Scientist: The target is an Rrf2 family transcriptional regulator from Propionibacteriales, possibly just one domain of it: MQITRATDAALRVLMVLAAGPERQVTVRELAEELSVPRQHLAKVVQSLARHDWVATTRGRAGGLSITEAGRSVTAGAVVRALEGITPVVNCYVPLCPLVAAGCRLQGLLGDAQDAFLRELDSRTIADLAGSPPG

The starting design is a 67-residue minibinder: SSSEELRRYAERQLRSLFDRFFALAFSLASFWLRRGLMSPEEFSSYMRRTAERFERIEERALERFFS

Predicted starting complex, target first:
Amino acid sequence: MQITRATDAALRVLMVLAAGPERQVTVRELAEELSVPRQHLAKVVQSLARHDWVATTRGRAGGLSITEAGRSVTAGAVVRALEGITPVVNCYVPLCPLVAAGCRLQGLLGDAQDAFLRELDSRTIADLAGSPPG
Amino acid sequence: SSSEELRRYAERQLRSLFDRFFALAFSLASFWLRRGLMSPEEFSSYMRRTAERFERIEERALERFFS
């Protein structure tokens, strides 16, 4: 798994919306606040809406707010959903120089990824937006 | 040797993973700092402790892979 700018932006959108619970916010306003290009952010919002973590009011670029599911999802779950189950390393493109060890390496890197996710966050978006971990 | 080559490759992949998760941790801590939920001293301490925890993850993964 490679944590992308899109995943980082998605978490920041959710936290900003969770921290400001009652206003609808446009993609333009969020793009300015987060310093993310509007078209990139629009794609991020589409992904969040597909997961029911944000609600939109007028197409994919209209006003948006966080849903209860978005408040209750953990940061680790968001990362997994947006990065998918894609292997941390692709042993075939580019070809891993040690192909025979590739499956073992993918397993250990998957375990390390899970450990990193646990160290970063076991709390919901709402909890993270309200306070840092201890 | 091919064993040394494998170790260097695994180390590079783990460090790349470390860097991406550390950048995410930095982004979250920056959110808390900007909102006044974390002092600059708390921010520095959190980032240092996070780096130490992530380094232990790297070390344990390499030990398991090569043990």
């Amino acid at each position: 798994m490679q944590i992308t700018r899109a995943t980082d932006a998605a978490l920041r959108v959710l936290m900003v919306l969770a921290a400001g619970p009652e206003r609808q916010v446009t993609v333009r306003e969020l793009a300015e606040e987060l310093s993310v290009p509007r078209q990139h952010l629009a794609k991020v919002v589409q992904s969040l809406a597909r997961h029911d973590w944000v609600a939109t009011t007028r197409g994919r670029a209209g006003g948006l707010s966080i849903t209860e599911a978005g408040r209750s999802v953990t940061a680790g779950a968001v990362v997994r959903a947006l990065e998918g189950i894609t292997p941390v390393v692709n042993c075939y493109v580019p070809l891993c120089p040690l192909v025979a060890a590739g499956c073992r390496l993918q397993g250990l890197l998957g375990d390390a990824q899970d450990a990193f996710l646990r160290e970063l966050d076991s709390r919901t978006i709402a909890d993270l937006a309200g306070s840092p971990p201890g | 040797s091919s064993s040394e080559e494998l170790r260097r490759y695994a180390e590079r992949q783990l460090r790349s993973l470390f860097d991406r998760f550390f950048a995410l941790a930095f982004s979250l801590a920056s959110f808390w700092l900007r909102r006044g939920l974390m002092s600059p001293e708390e921010f520095s301490s959190y980032m240092r402790r996070t780096a130490e925890r992530f380094e232990r993850i790297e070390e344990r993964a390499l030990e398991r892979f090569f043990s």

Where do they meet?

Colleague: Two binder helices and their connecting loop cover the target helix running through L108, A112 and F116, along with residues near both ends of the target chain. The structures are modeled, so every effect on binding is a prediction rather than a measurement.

Scientist: Binder R20, in helix 1, hydrogen-bonds to target Q2 and rests against Q2 and I3. Is R20Q beneficial, detrimental or neutral?

Colleague: Beneficial, by prediction, so it enters the parent sequence. Glutamine keeps both neighbors and hydrogen-bonds to the backbone of target I3, which its shorter, neutral side chain probably suits better.

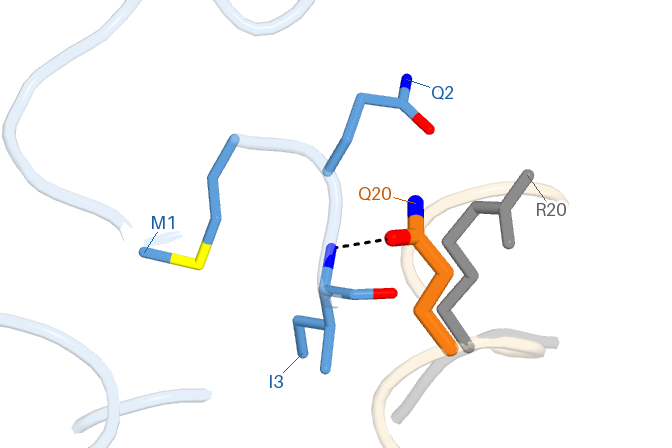
R20Q beside target M1, Q2 and I3, with the old side chain gray, the new one orange and target residues blue. These views use one predicted model apiece and draw its polar contacts as dashes; the text goes by what most predictions agree on, which may be fewer bonds.

Scientist: Binder S27, further along helix 1, hydrogen-bonds to target D8. Does the binder attach better after S27E?

Colleague: No, it is predicted to attach less well, so serine stays. The hydrogen bond gives way to a negative charge near D8, and the two acids likely repel.

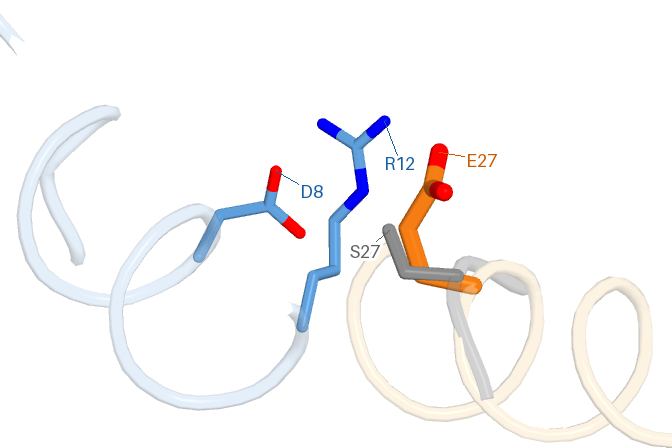
S27E beside target D8 and R12.

Scientist: In helix 2, binder I57 lies against target A112, A115 and F116. Is binding lost, preserved or gained with I57L?

Colleague: Predicted binding declines, and isoleucine stays. Leucine makes no steady target contact, and the contacts of binder L17 and F21 shift. Since the two side chains are the same size, branching probably matters here.

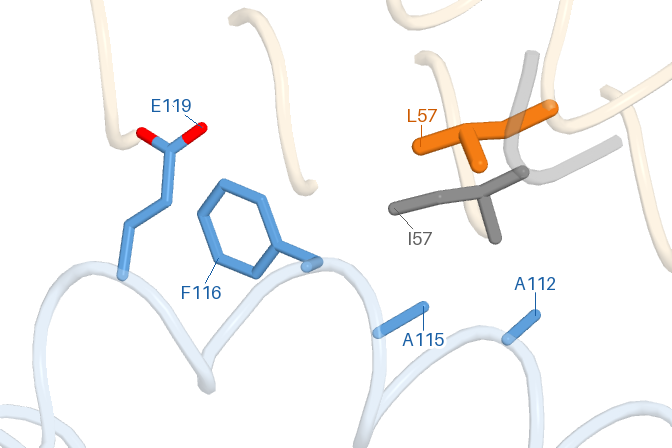
I57L with target A112, A115, F116 and E119.

Scientist: Binder Y46, in helix 2, touches target P133. Would Y46E make the complex more or less stable?

Colleague: More stable in the model, so it joins R20Q in the parent sequence. Glutamate still touches P133, and the contacts don't explain the gain.

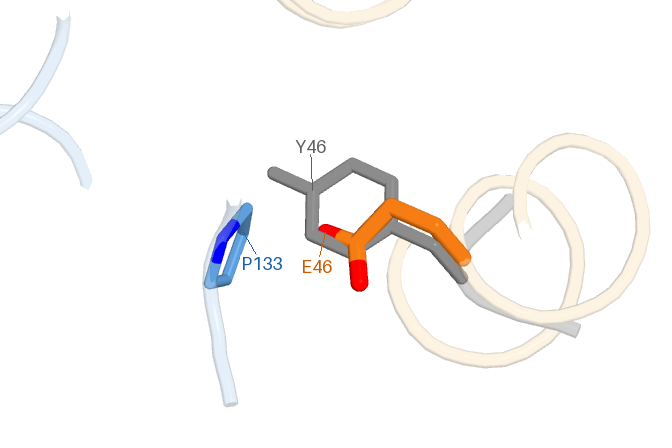
Y46E beside target P133.

Scientist: Binder E5, early in helix 1, only grazes target L98. How would you label E5K?

Colleague: Neutral, as computed, and it isn't kept. Lysine also grazes L98, suggesting a position too peripheral for its charge to matter much.

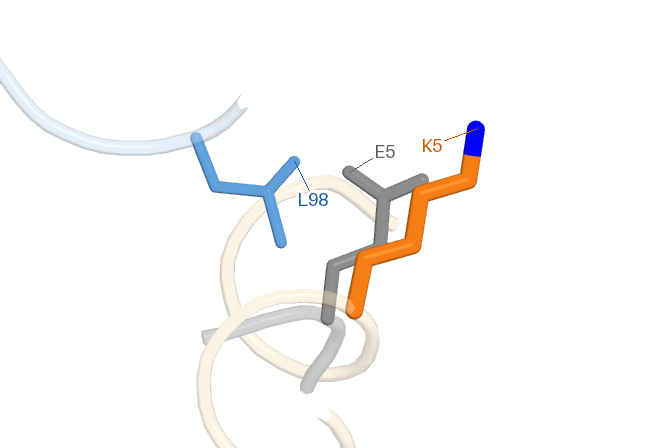
E5K near target L98.

Scientist: Binder Q13, in helix 1, sits against target V89 and L109. Does the Q13E design attach better?

Colleague: No, predicted attachment is about as before, so glutamine stays. Glutamate keeps L109 but loses V89, a contact that apparently contributes little.

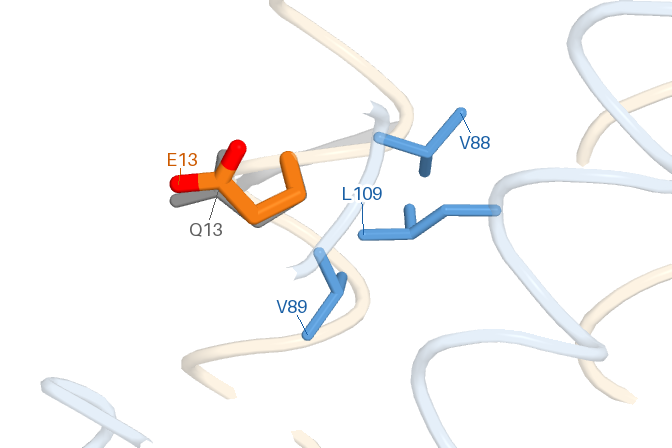
Q13E with target V88, V89 and L109.

Scientist: Binder F54, in helix 2, presses against target F116 and E119. Is binding lost or gained with F54V?

Colleague: Predicted binding falls steeply, and the substitution is dropped. Valine has no lasting target contact, while binder L17 loses target F116 and binder F21 loses target L117 and L120. The large ring seems to support hydrophobic packing across both binder helices.

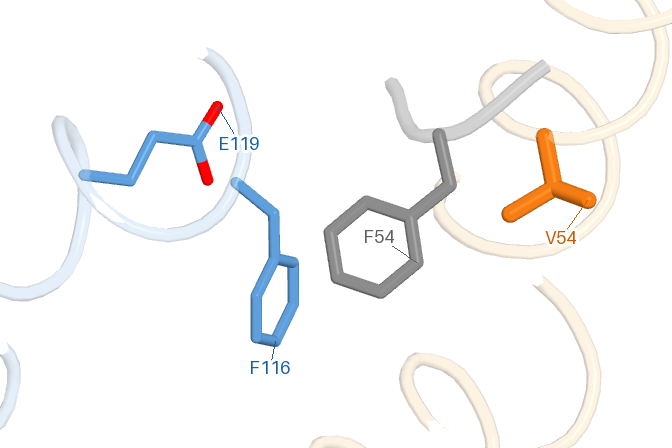
F54V beside target F116 and E119.

Scientist: Binder R35, late in helix 1, forms a salt bridge with target E33. Would the complex be more or less stable with R35F?

Colleague: Less stable, by prediction, so arginine remains. Phenylalanine touches E33 without pairing with its charge, and the bridge from binder R64 to target D111 also disappears. A bulky nonpolar ring may be a poor neighbor for E33.

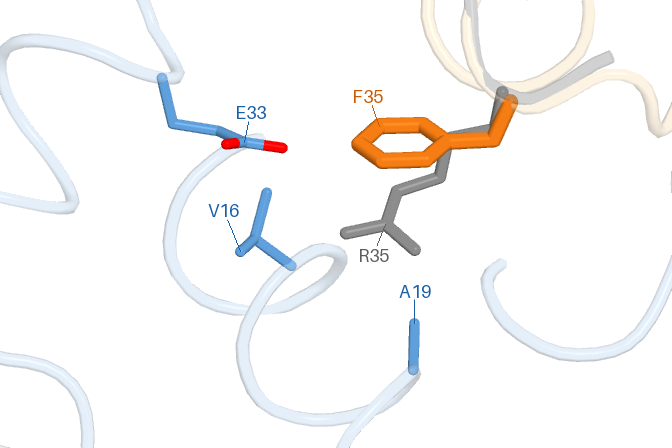
R35F with target V16, A19 and E33.

Scientist: R35D replaces that same partner of target E33. Which label fits?

Colleague: Neutral in the model, and it isn't adopted. Aspartate makes no steady contact, but binder R34 now bridges to E33. That may compensate, and it suggests the R35 bridge itself is dispensable.

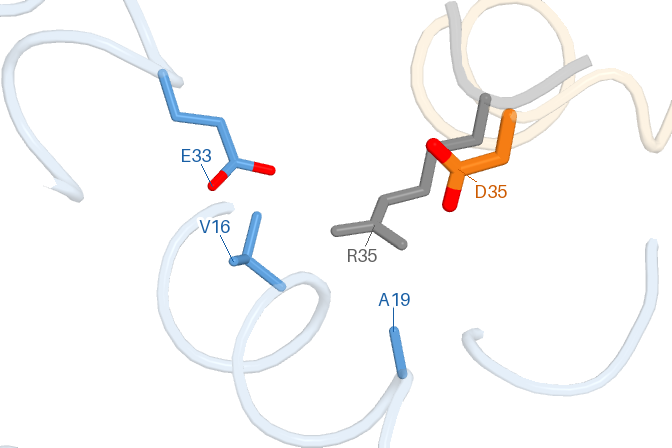
R35D with target V16, A19 and E33.

Scientist: Binder F65, late in helix 2, contacts target R104, L105 and L108, and its backbone hydrogen-bonds to R104. Does the binder attach better after F65Y?

Colleague: Yes, it is predicted to attach better, and this becomes the parent sequence. Tyrosine lies against target R104, G107 and L108 and hydrogen-bonds to D111, while binder F66 gains contact with L108. The hydroxyl likely adds a polar anchor that outweighs losing the backbone bond and the L105 contact.

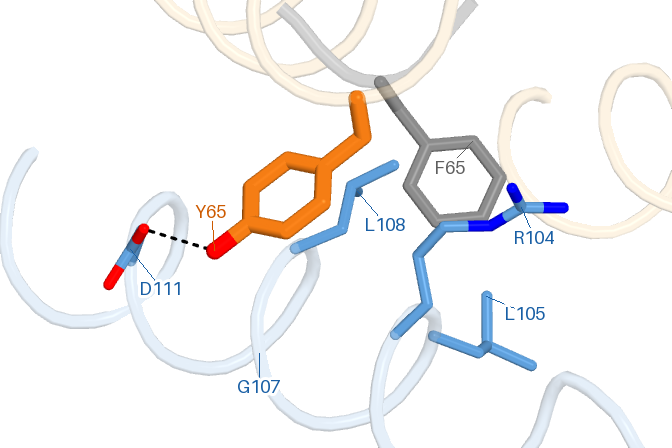
F65Y among target R104, L105, G107, L108 and D111.

Scientist: Binder L37, in the loop, touches target P132. Is binding lost with L37V?

Colleague: No, predicted binding is preserved, though leucine stays. Valine still reaches P132, and gains and losses elsewhere appear to balance.

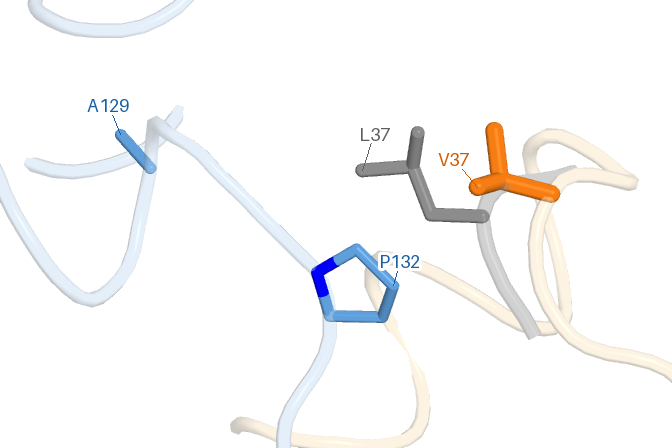
L37V near target A129 and P132.

Scientist: Binder A61, in helix 2, meets target L108. Would A61V make the complex more or less stable?

Colleague: About equally stable, as modeled, so alanine remains. Valine also reaches target D111 and A112. There seems to be room for it, but little reward for filling that space.

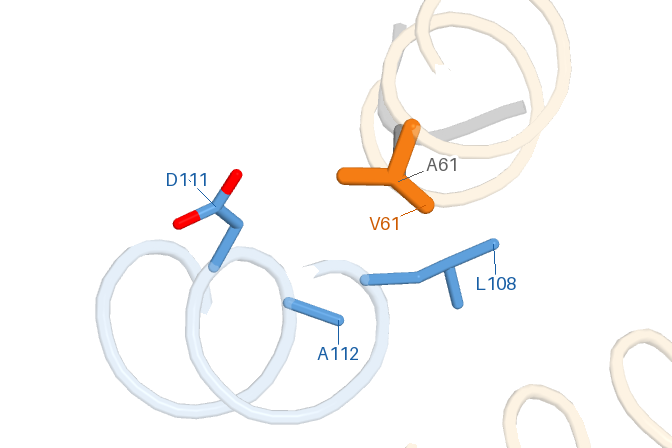
A61V with target L108, D111 and A112.

Scientist: Back at binder Q13, against target V89 and L109, is Q13L beneficial, detrimental or neutral?

Colleague: The prediction is neutral, leaving the parent sequence unchanged. Like glutamate, leucine keeps only L109, so this position seems tolerant of quite different chemistry.

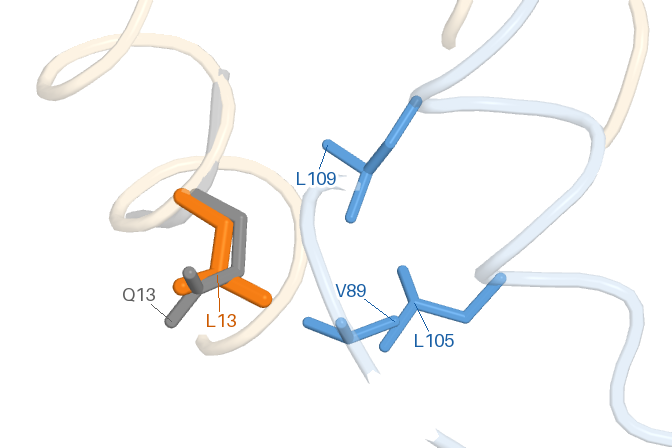
Q13L with target V89, L105 and L109.

Scientist: Binder W32, in helix 1, hydrogen-bonds to the backbone of target L128 and contacts L128, S131, P132 and P133. Does W32Q improve attachment?

Colleague: No, it is expected to attach about as before, and tryptophan stays. Glutamine keeps the hydrogen bond but not the packing, and binder L37, M38 and E46 also lose their contacts with the target's prolines. That tail may contribute little, or new contacts, such as binder L28 with target L11, may compensate.

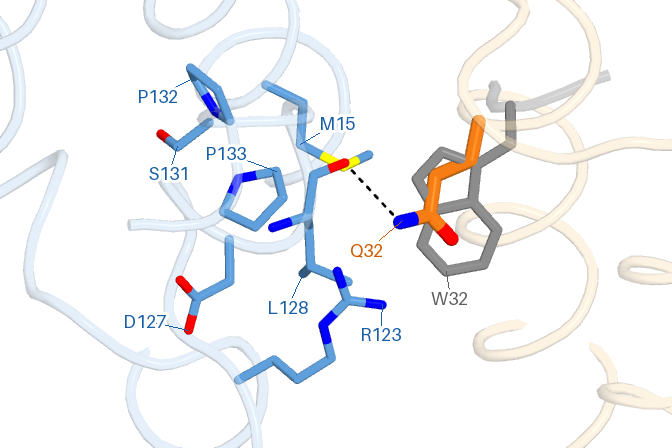
W32Q with target residues including L128, S131, P132 and P133.

Scientist: F54N replaces the binder ring that meets target F116 and E119. Is binding lost, preserved or gained?

Colleague: Computed binding drops sharply, so phenylalanine stays. Asparagine still touches F116, but not E119. With both a smaller polar and a smaller nonpolar residue faring badly, the position probably needs a broad hydrophobic surface.

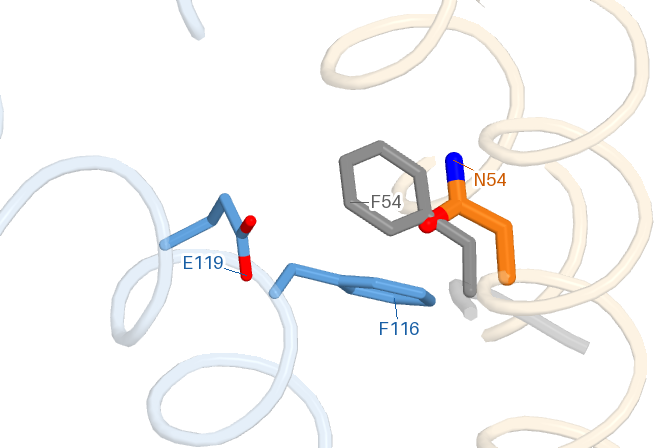
F54N beside target F116 and E119.

Scientist: Binder L17, in helix 1, contacts target V88, Q113 and F116. Is the complex more or less stable with L17M?

Colleague: Predicted stability is about equal, and leucine is retained. Methionine trades V88 for target L109 and A112, so a flexible hydrophobic chain apparently serves as well.

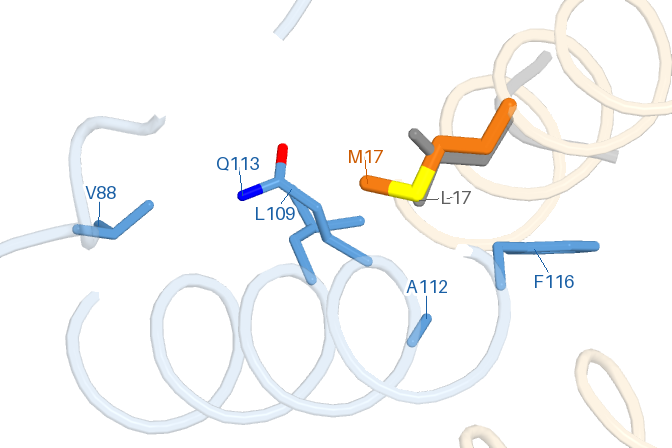
L17M among target V88, L109, A112, Q113 and F116.

Scientist: Binder L14, one turn earlier, rests on target L108 and L109. What is the label for L14E?

Colleague: Strongly detrimental, by prediction, and it is discarded. Glutamate keeps only L109, while binder I57 loses target A112. Burying a charge against these leucines is probably costly.

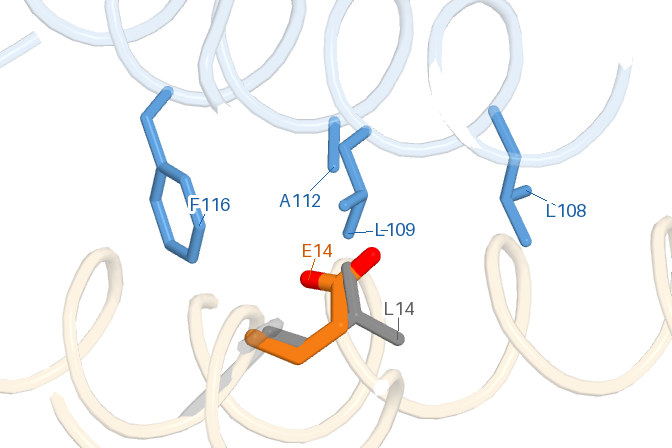
L14E with target L108, L109, A112 and F116.

Scientist: Binder R64, in helix 2, forms a salt bridge with target D111. Does the binder attach better after R64N?

Colleague: No, modeled attachment is about as before, so arginine stays. Asparagine has no steady target contact. The bridge may be expendable because binder Y65 still hydrogen-bonds to D111.

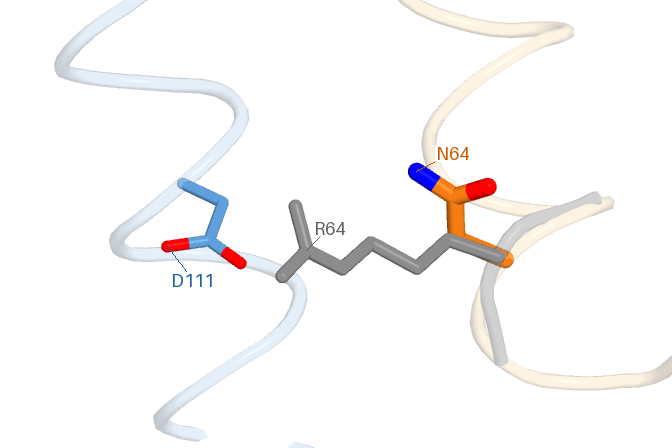
R64N beside target D111.

Scientist: Which design comes out best overall?

Colleague: The one carrying R20Q, Y46E and F65Y, which has a confidently modeled interface and is predicted to bind far better than the start: SSSEELRRYAERQLRSLFDQFFALAFSLASFWLRRGLMSPEEFSSEMRRTAERFERIEERALERYFS

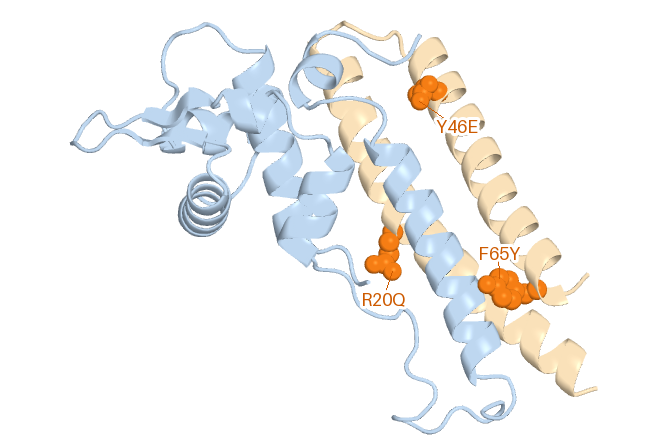
The final complex, with the target pale blue, the binder pale orange and the R20Q, Y46E and F65Y side chains as orange spheres.

Scientist: So what does this target want from a binder?

Colleague: The predictions favor a closely fitted hydrophobic core along the target helix bearing L108, L109, A112 and F116. On the binder, that means leucine at 14, a large ring at 54 and isoleucine's particular shape at 57, with leucine or methionine at 17. Binder F21, L24, L28 and F31 also make hydrophobic contacts, though no substitution tests them.

Around that core, the predictions favor glutamine at binder position 20, bonding to the target's N-terminal backbone, and tyrosine at 65, bonding to target D111. Glutamate at 46 helps for no evident reason. Binder positions 5, 13, 32, 37, 61 and 64 tolerate the substitutions tried, so more contacts or a salt bridge need not mean better predicted binding. The models argue against shrinking binder F54, changing the branching at 57, burying a charge at 14, placing an acid at 27 beside target D8, or setting a nonpolar ring at 35 against target E33.